# Helix-Surface Substitutions in a Minibinder Against the Head to Tail Adaptor

## The target surface and the starting design

The surface covered by the binder is built mainly from helices of the target, the head to tail adaptor, with a few loop residues at its edge. Adaptors of this kind help join the head of a bacteriophage to its tail. The binder is a minibinder of 72 residues folded into three helices. Every structure and every outcome described below was calculated by models, and none has yet been checked at the bench.

Target sequence: MANNKSISDELMKKARGFLRITIENDEVINTEITTLIKACRQDLIRNGITSTKAESEEDSLIETAILLYLKAEFGLDNKNYEKYRNSYETLRTELSLTSDYVNEVVKNVE

Starting design: SKVEDARRVATVAARVVAGGNKQAALNLAEFMIEALEFHISKTDPEKEPEFSQALKETLHNVSRMYEEVKRS

The predicted pose of the binder on its target:
Amino acid sequence: MANNKSISDELMKKARGFLRITIENDEVINTEITTLIKACRQDLIRNGITSTKAESEEDSLIETAILLYLKAEFGLDNKNYEKYRNSYETLRTELSLTSDYVNEVVKNVE
Amino acid sequence: SKVEDARRVATVAARVVAGGNKQAALNLAEFMIEALEFHISKTDPEKEPEFSQALKETLHNVSRMYEEVKRS
Repeated sequence: MANNKSISDELMKKARGFLRITIENDEVINTEITTLIKACRQDLIRNGITSTKAESEEDSLIETAILLYLKAEFGLDNKNYEKYRNSYETLRTELSLTSDYVNEVVKNVE
Repeated sequence: SKVEDARRVATVAARVVAGGNKQAALNLAEFMIEALEFHISKTDPEKEPEFSQALKETLHNVSRMYEEVKRS
């Protein structure tokens, strides 16, 4: 049975690659990444984005939002924190104004 | 599809530009460029030629918008 809140190995690999992390089996690093991805999804939902979209691993804009959130929040001493955080909030605002992201999918699904 | 989703990135960038907040548009476009370059470097154009091309087209479009906003 699929776990609807699990984070795929593919998304974890992309996240580690984007953060320039080469160690694949460090439990502390992987836990920080999964915690932040879940925090990002909750933040998107709190801002009106549907859970279906926020939990998507196939939507490029949601992936962009997650990676941007990670760039801002992962680790310590992030000298670019404000830049990445402001960019994340800008994208979050645009998604919250886009009907596909705030309405349940599809007038034509019966 | 992931191809259509990649192209939507440029559409969102254009909407941010149209909103008139110059610094927000520049910041988001810079990150989008960085993210697109990363995905291009990880995408095999022989195995996924349509996705690779969509990423490159989107990068070109976002980069052009970035430069236009920067000049304005």

The target site combines two kinds of chemistry. A greasy, partly aromatic patch is formed by target residues Phe18, Leu67, Leu68 and Tyr84, with Leu61 offering a further hydrophobic contact. Around these lie charged groups: the acids Glu58, Asp59, Glu63, Glu94 and Asp100, and the bases Lys53, Lys71 and Lys83.

In the starting design, helices 1 and 2 of the binder made the contacts, while helix 3 made none. On helix 1, Val9 and Val12 lay against target Leu61, and Arg15 formed a salt bridge with target Glu94. On helix 2, Phe31 occupied the greasy patch and Glu34 paired with target Lys71. Each variant below is compared with the reference, meaning the best design up to that point.

## E4K/N21D

The first variant joined two substitutions, E4K on helix 1 and N21D in the loop before helix 2. Predicted binding was greatly improved, and the variant became the reference. Neither Glu4 nor Asn21 had held a steady contact with the target, and neither did Lys4 or Asp21. Both substitutions changed the binder's charge, one from negative to positive and the other from neutral to negative, but the contacts do not explain the gain. Nor can it be assigned to either substitution, since they were made together.

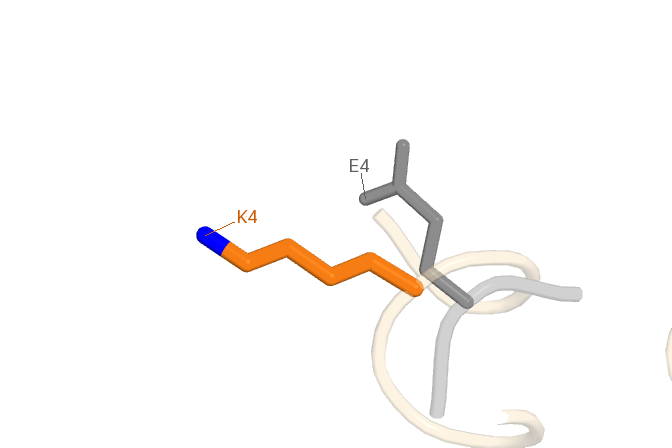
Close-up of E4K, with the old side chain in gray and the new one in orange; target residues are shown in blue elsewhere, but none is close enough to be drawn here. The close-ups each come from a single predicted structure, whose polar contacts are dashed; the text goes by what most predictions agree on, which may be fewer bonds.

## R8G

Next, Arg8 on helix 1 was replaced by glycine. Computed binding went down plainly, so the reference was kept. Arg8 had formed salt bridges with target Asp59 and Asp100, lain against Leu61 and hydrogen-bonded to Tyr101, although target Lys53, also positive, sat close by. Gly8 has no side chain beyond a hydrogen and kept only a slight contact with Leu61. The likeliest reason for the loss is that a positive charge facing two acids had disappeared.

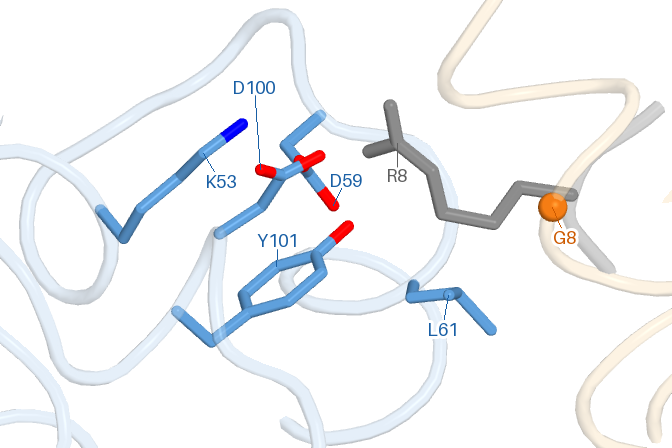
Close-up of R8G with target residues Lys53, Asp59, Leu61, Asp100 and Tyr101.

## V12N/F31M

This variant carried V12N on helix 1 and F31M on helix 2. Predicted binding was sharply reduced, and the reference stood. Val12 had rested on target Leu61 and Glu94, while Phe31 had touched Phe18, Thr64, Leu67, Leu68 and Tyr84. The model gave no trustworthy placement for the variant, so its new contacts cannot be described. Asparagine is polar and probably suits a neighbor such as Leu61 poorly; methionine remains hydrophobic but lacks an aromatic ring. How much each substitution contributed is unknown.

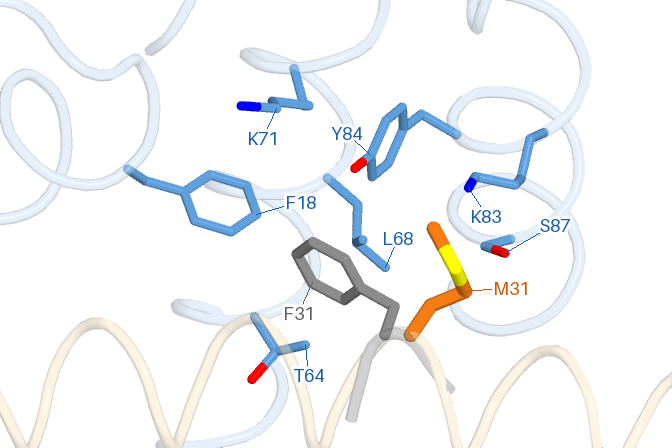
Close-up of F31M with target residues Phe18, Thr64, Leu68, Lys71, Lys83, Tyr84 and Ser87.

## R8L

At position 8 again, arginine was replaced by leucine, a sizeable hydrophobic side chain. Computed binding fell plainly, and the variant was not carried forward. The salt bridges from Arg8 to target Asp59 and Asp100 were gone, as was the hydrogen bond to Tyr101. Leu8 made only light contact with Leu61, Asp100 and Tyr101. Because leucine supplies bulk without charge, the result suggests that bulk alone does not replace arginine beside these acids, a reading that also fits R8G.

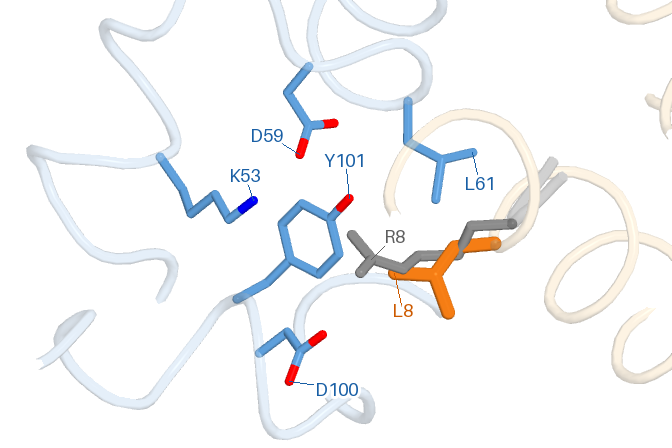
Close-up of R8L with target residues Lys53, Asp59, Leu61, Asp100 and Tyr101.

## E50D/N61S

Two substitutions on helix 3, E50D and N61S, were then combined. Predicted binding was improved, by a plain rather than a large margin, and this variant became the new reference. Helix 3 lay away from the target: neither Glu50 nor Asn61 had touched it, and Asp50 and Ser61 did not either. The first substitution kept the negative charge on a shorter side chain, and the second exchanged one small polar residue for another. The contacts offer no explanation, and the two effects cannot be separated.

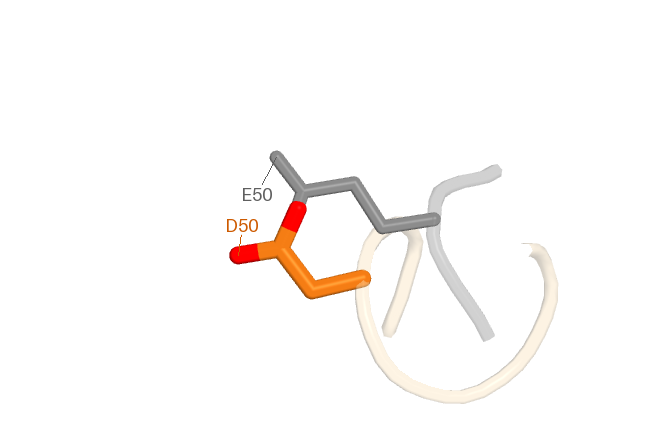
Close-up of E50D, with no target residue close enough to be drawn.

## S1L/L55A

Here S1L, at the start of the chain, was paired with L55A on helix 3. Computed binding went down by a large margin, leaving the reference in place. Neither original residue had contacted the target, and the predicted pose of the variant was too uncertain to read. Lost target contacts therefore cannot account for the result. One possibility is that cutting leucine back to alanine weakened hydrophobic packing inside the binder itself, but S1L was present too and its share is unknown.

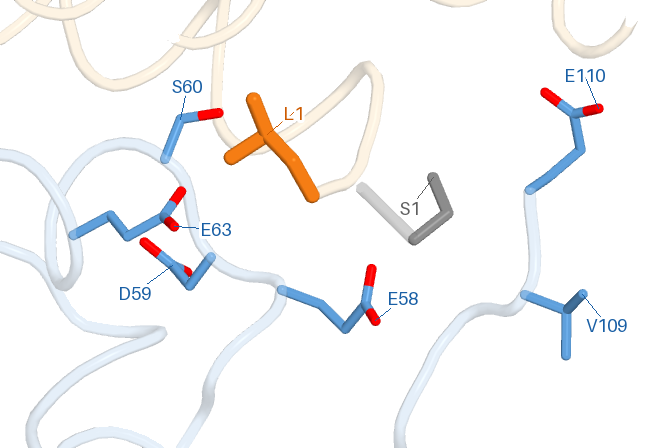
Close-up of S1L, laid onto the earlier design's pose, with target residues Glu58, Asp59, Ser60, Glu63, Val109 and Glu110.

## F31N/E34R

Both substitutions in this variant, F31N and E34R, fell on the face of helix 2 that meets the target. A large drop in predicted binding followed, and the reference was retained. Phe31 had been in contact with target Phe18, Thr64, Leu67, Leu68, Lys71 and Tyr84; Glu34 had lain against Phe18. With the variant, no reliable arrangement of the two proteins emerged. A polar asparagine is probably a poor substitute for an aromatic ring among so many hydrophobic neighbors. E34R also reversed a charge, however, so the loss belongs to the pair.

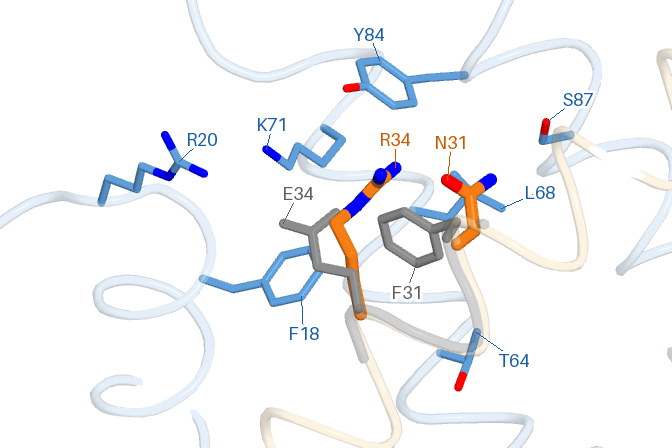
Close-up of F31N and E34R, laid onto the earlier design's pose, with target residues Phe18, Arg20, Thr64, Leu68, Lys71, Tyr84 and Ser87.

## A35I

Ala35, on helix 2, was replaced by the larger isoleucine. Computed binding went down sharply, and the variant was set aside. The local contacts alone would not have suggested this: Ala35 had touched only target Phe18, whereas Ile35 reached Phe18, Thr64 and Leu67. Elsewhere on the same helix, however, Phe38 lost its contact with target Gly17 and His39 its contact with Glu63. The extra bulk at position 35 may have disturbed those neighboring contacts, costing more than it gained.

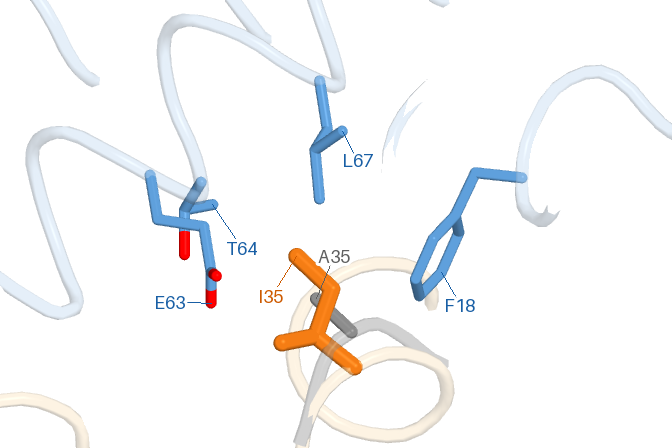
Close-up of A35I with target residues Phe18, Glu63, Thr64 and Leu67.

## D5I/R15Y

This variant changed two charged residues of helix 1, through D5I and R15Y. Predicted binding was greatly reduced, and the reference was unchanged. Asp5 had lain against target Asp59 despite their matching negative charges. Arg15 had formed a salt bridge with Glu94 and a hydrogen bond to Thr98. The variant's pose could not be trusted, so no replacement contacts can be named. Tyrosine cannot supply arginine's positive charge to Glu94, which may have contributed, but the pair does not show which substitution did the damage.

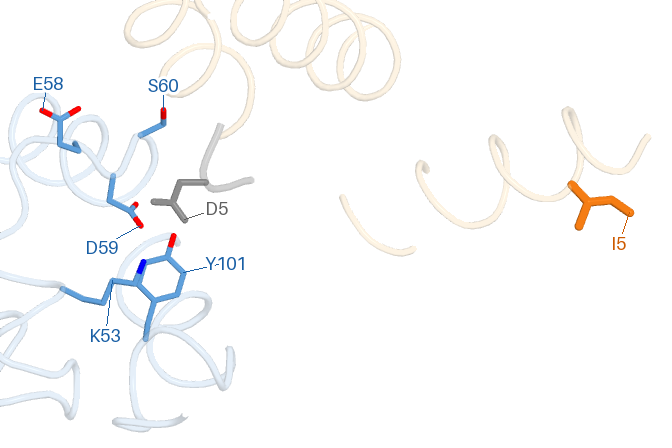
Close-up of D5I, laid onto the earlier design's pose, with target residues Lys53, Glu58, Asp59, Ser60 and Tyr101.

## D5G/R15Y

R15Y appeared again, this time beside D5G. Computed binding again fell by a large margin, and the variant was not adopted. The contacts at stake were the same: Asp5 against target Asp59, and Arg15 with Glu94 and Thr98. Once more the model settled on no dependable pose. Glycine removed the side chain at position 5 where isoleucine had made it hydrophobic, yet both variants failed to improve on the reference. Their shared R15Y might be responsible, but without either substitution tested alone that remains a guess.

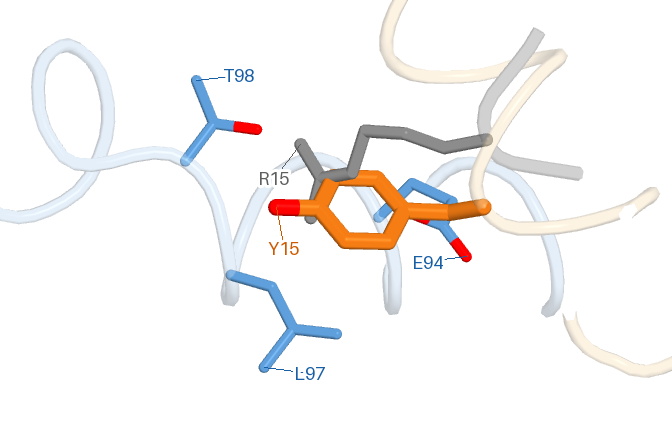
Close-up of R15Y, laid onto the earlier design's pose, with target residues Glu94, Leu97 and Thr98.

## R8G/F31E

R8G returned in this variant, now together with F31E on helix 2. Predicted binding was reduced by a large margin, and the reference was kept. Arg8 had paired with target Asp100 and touched Leu61 and Tyr101, while Phe31 had filled its place among Phe18, Thr64, Leu67, Leu68, Lys71 and Tyr84. No firm pose was obtained for the variant. R8G alone had cost less against an earlier reference, so F31E probably added to the harm, plausibly by bringing a negative charge to a largely hydrophobic patch.

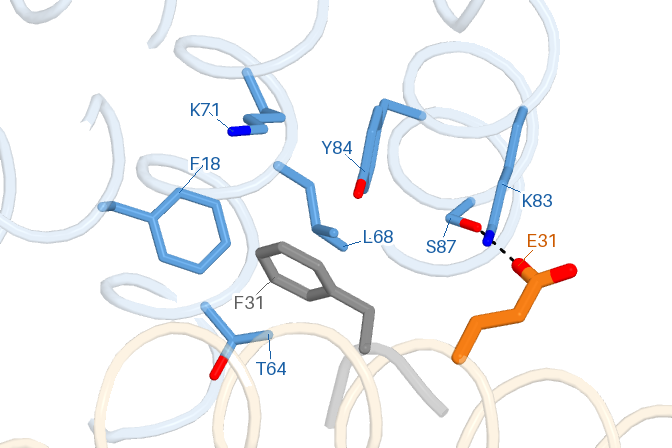
Close-up of F31E with target residues Phe18, Thr64, Leu68, Lys71, Lys83, Tyr84 and Ser87.

## D5R/A35S

The next variant combined D5R on helix 1 with A35S on helix 2. It brought a large fall in computed binding, so nothing was carried forward. Asp5 had lain beside target Asp59, and Ala35 against Phe18. Swapping aspartate for arginine would remove the like-charge pairing with Asp59, which sounds attractive, but the predicted complex was too unsettled to show whether any such benefit arose. Serine is close to alanine in size but more polar, perhaps a drawback beside Phe18. The contributions remain unresolved.

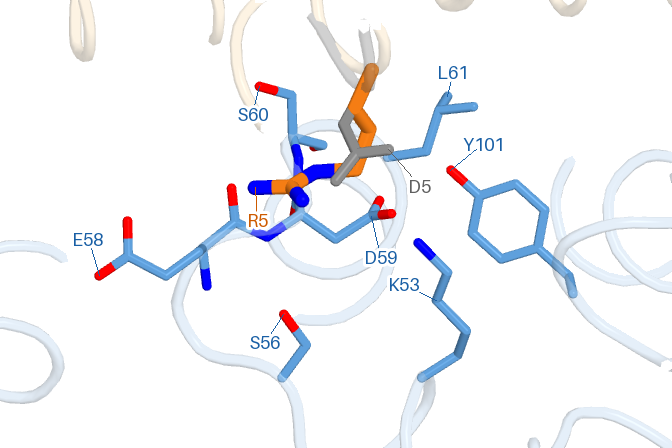
Close-up of D5R, laid onto the earlier design's pose, with target residues Lys53, Ser56, Glu58, Asp59, Ser60, Leu61 and Tyr101.

## V16P/L28I

V16P on helix 1 was joined with L28I on helix 2. Predicted binding was strongly reduced, and the reference survived. Val16 had touched target Thr90 and Glu94, and Leu28 had touched Leu91. The variant yielded no pose firm enough to interpret. Proline fits poorly within a helix, so V16P may well have disturbed helix 1, whereas L28I exchanged one hydrophobic residue for another of equal size. That makes proline the likelier culprit, though the pair does not prove it.

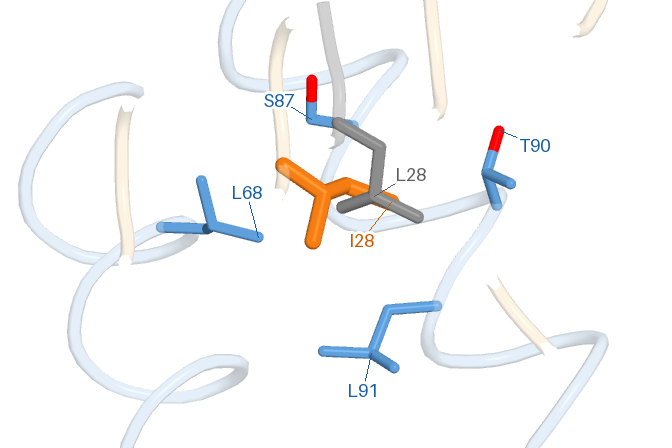
Close-up of L28I with target residues Leu68, Ser87, Thr90 and Leu91.

## V9I

Val9, on helix 1, was replaced by isoleucine. Computed binding went up by a large margin, and the variant became the reference. Both residues touched target Ser60 and Leu61, so the type of contact did not change; isoleucine is simply the larger hydrophobic side chain and probably covers Leu61 more fully. On helix 2, Phe38 gained contact with target Leu67 and His39 a hydrogen bond to Thr64, while Val12 gave up its contact with Leu61. As a single substitution, V9I can be credited with the gain.

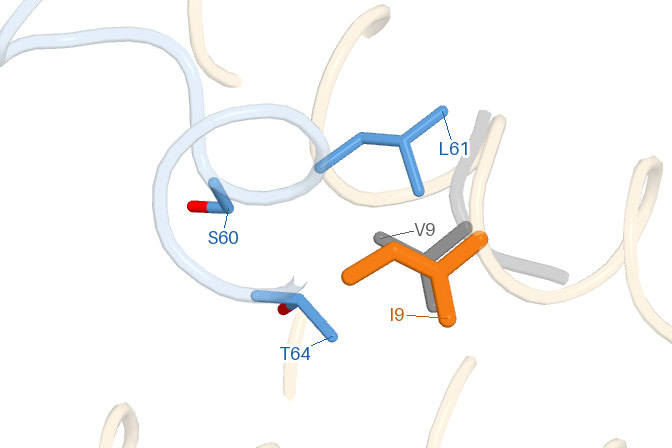
Close-up of V9I with target residues Ser60, Leu61 and Thr64.

## R15E

Arg15 was then replaced by glutamate, reversing its charge. Predicted binding dropped sharply, and the reference was kept. Where Arg15 had formed a salt bridge with target Glu94 and a hydrogen bond to Thr98, Glu15 placed a second negative charge close to Glu94. Repulsion between the two acids is the probable cause. Contacts on helix 2 were lost as well: Phe31 with Tyr84, Phe38 with Leu67, and His39 with Thr64.

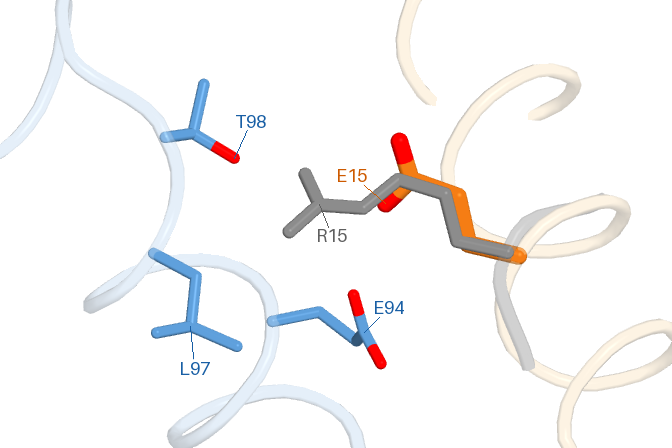
Close-up of R15E with target residues Glu94, Leu97 and Thr98.

## V12A

Val12 was shortened to alanine. Computed binding went down by a large margin, and the variant was rejected. The contacts give a mixed account. Val12 had touched target Glu94, whereas Ala12 touched Leu61. Glu30 gained a salt bridge with target Lys83, and Ala35 a contact with Phe18, but Asp5 lost its salt bridge with Lys53. Alanine's smaller hydrophobic surface may matter, but the contacts alone do not account for so large a loss.

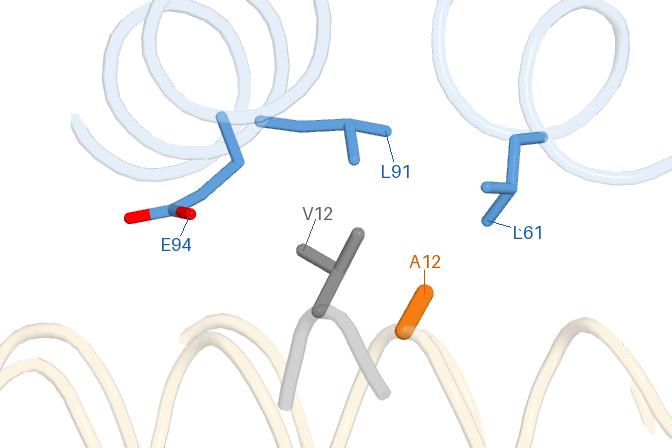
Close-up of V12A with target residues Leu61, Leu91 and Glu94.

## D5R/R8N

Two charged positions on helix 1 changed together in D5R/R8N. Predicted binding was much reduced, and the reference remained. Arg5 did find a partner, forming a salt bridge with target Glu58 and a hydrogen bond to that residue's backbone, but Asp5's salt bridge with Lys53 was lost. Asn8 kept contact with Leu61 yet gave up Arg8's salt bridge with Asp100 and hydrogen bond to Tyr101. The new pairing apparently did not make up for the lost ones, though the two substitutions cannot be judged separately.

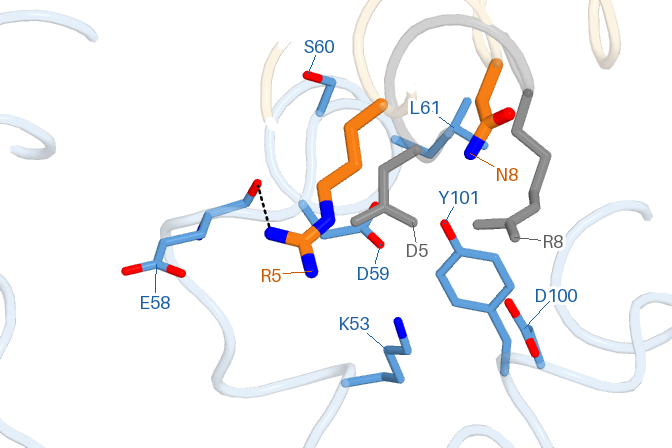
Close-up of D5R and R8N with target residues Lys53, Glu58, Asp59, Ser60, Leu61, Asp100 and Tyr101.

## R15S

Position 15 was next given serine, which is small, polar and uncharged. Predicted binding was essentially unchanged, and the reference was retained. Ser15 lost the salt bridge with target Glu94 and the hydrogen bond to Thr98, but formed a hydrogen bond to Glu94 instead. That polar contact may have offset much of the loss. Set beside R15E, the result suggests that a positive charge is helpful but dispensable here, whereas a negative one is harmful.

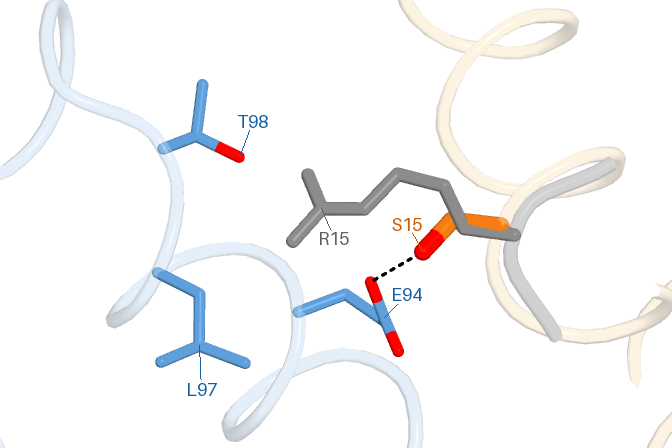
Close-up of R15S with target residues Glu94, Leu97 and Thr98.

## I9L/E34D

This variant paired I9L on helix 1 with E34D on helix 2. Computed binding fell sharply, and the reference was not replaced. Leu9 touched the same target residues as Ile9, Ser60 and Leu61. At position 34, aspartate kept the negative charge but lost the salt bridge with Lys71 and nearly all contact with Phe18, probably because its side chain is shorter. Contacts from Asp5 to Lys53, Arg8 to Tyr101 and Phe38 to Leu67 also disappeared. E34D looks the more damaging by its contacts, but I9L cannot be cleared.

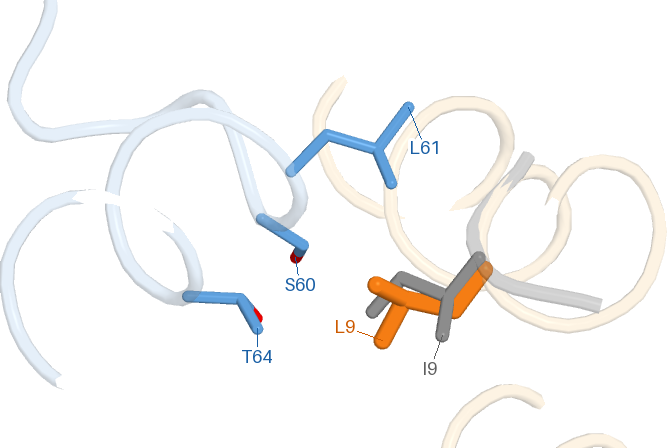
Close-up of I9L with target residues Ser60, Leu61 and Thr64.

## The final design

The best design overall was the reference established by V9I. It carried E4K, N21D, E50D, N61S and V9I, and its predicted binding was far better than that of the starting design.

Final design: SKVKDARRIATVAARVVAGGDKQAALNLAEFMIEALEFHISKTDPEKEPDFSQALKETLHSVSRMYEEVKRS

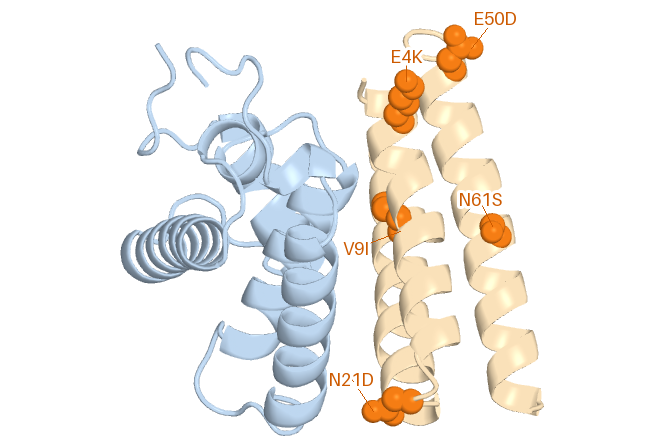
The whole final complex, with the target in pale blue, the binder in pale orange, and the side chains that differ from the starting design as orange spheres.

## What this target wants from a binder

The predictions favor a binder that matches the site's mixture of greasy and charged chemistry. On helix 1, position 9 favors a branched hydrophobic residue against target Leu61 and Ser60, with isoleucine better than valine; leucine was tried only alongside E34D. Position 12 favors valine over the smaller alanine. Position 8 favors arginine, which can pair with target Asp100; glycine and leucine each weakened predicted binding on their own. Position 15, facing target Glu94, accepts arginine or serine but not glutamate.

On helix 2, the predictions favor phenylalanine at position 31, amid target Phe18, Leu67, Leu68 and Tyr84. Methionine, asparagine and glutamate all accompanied large losses there, though always with a second substitution. Position 34 appears to want glutamate, long enough to reach target Lys71, and position 35 wants a residue no bulkier than alanine. Aspartate at position 5 also seems worth keeping, since every variant that replaced it did much worse, but none tested it alone.

The predictions advise against placing a negative charge beside target Glu94, removing the positive charge near Asp100, or adding bulk at position 35. They also give reason for caution about polar residues in the greasy patch and proline within helix 1, where the evidence comes only from paired substitutions. Finally, residues far from the target deserve attention: E4K/N21D and E50D/N61S improved predicted binding without touching it, for reasons the contacts do not reveal.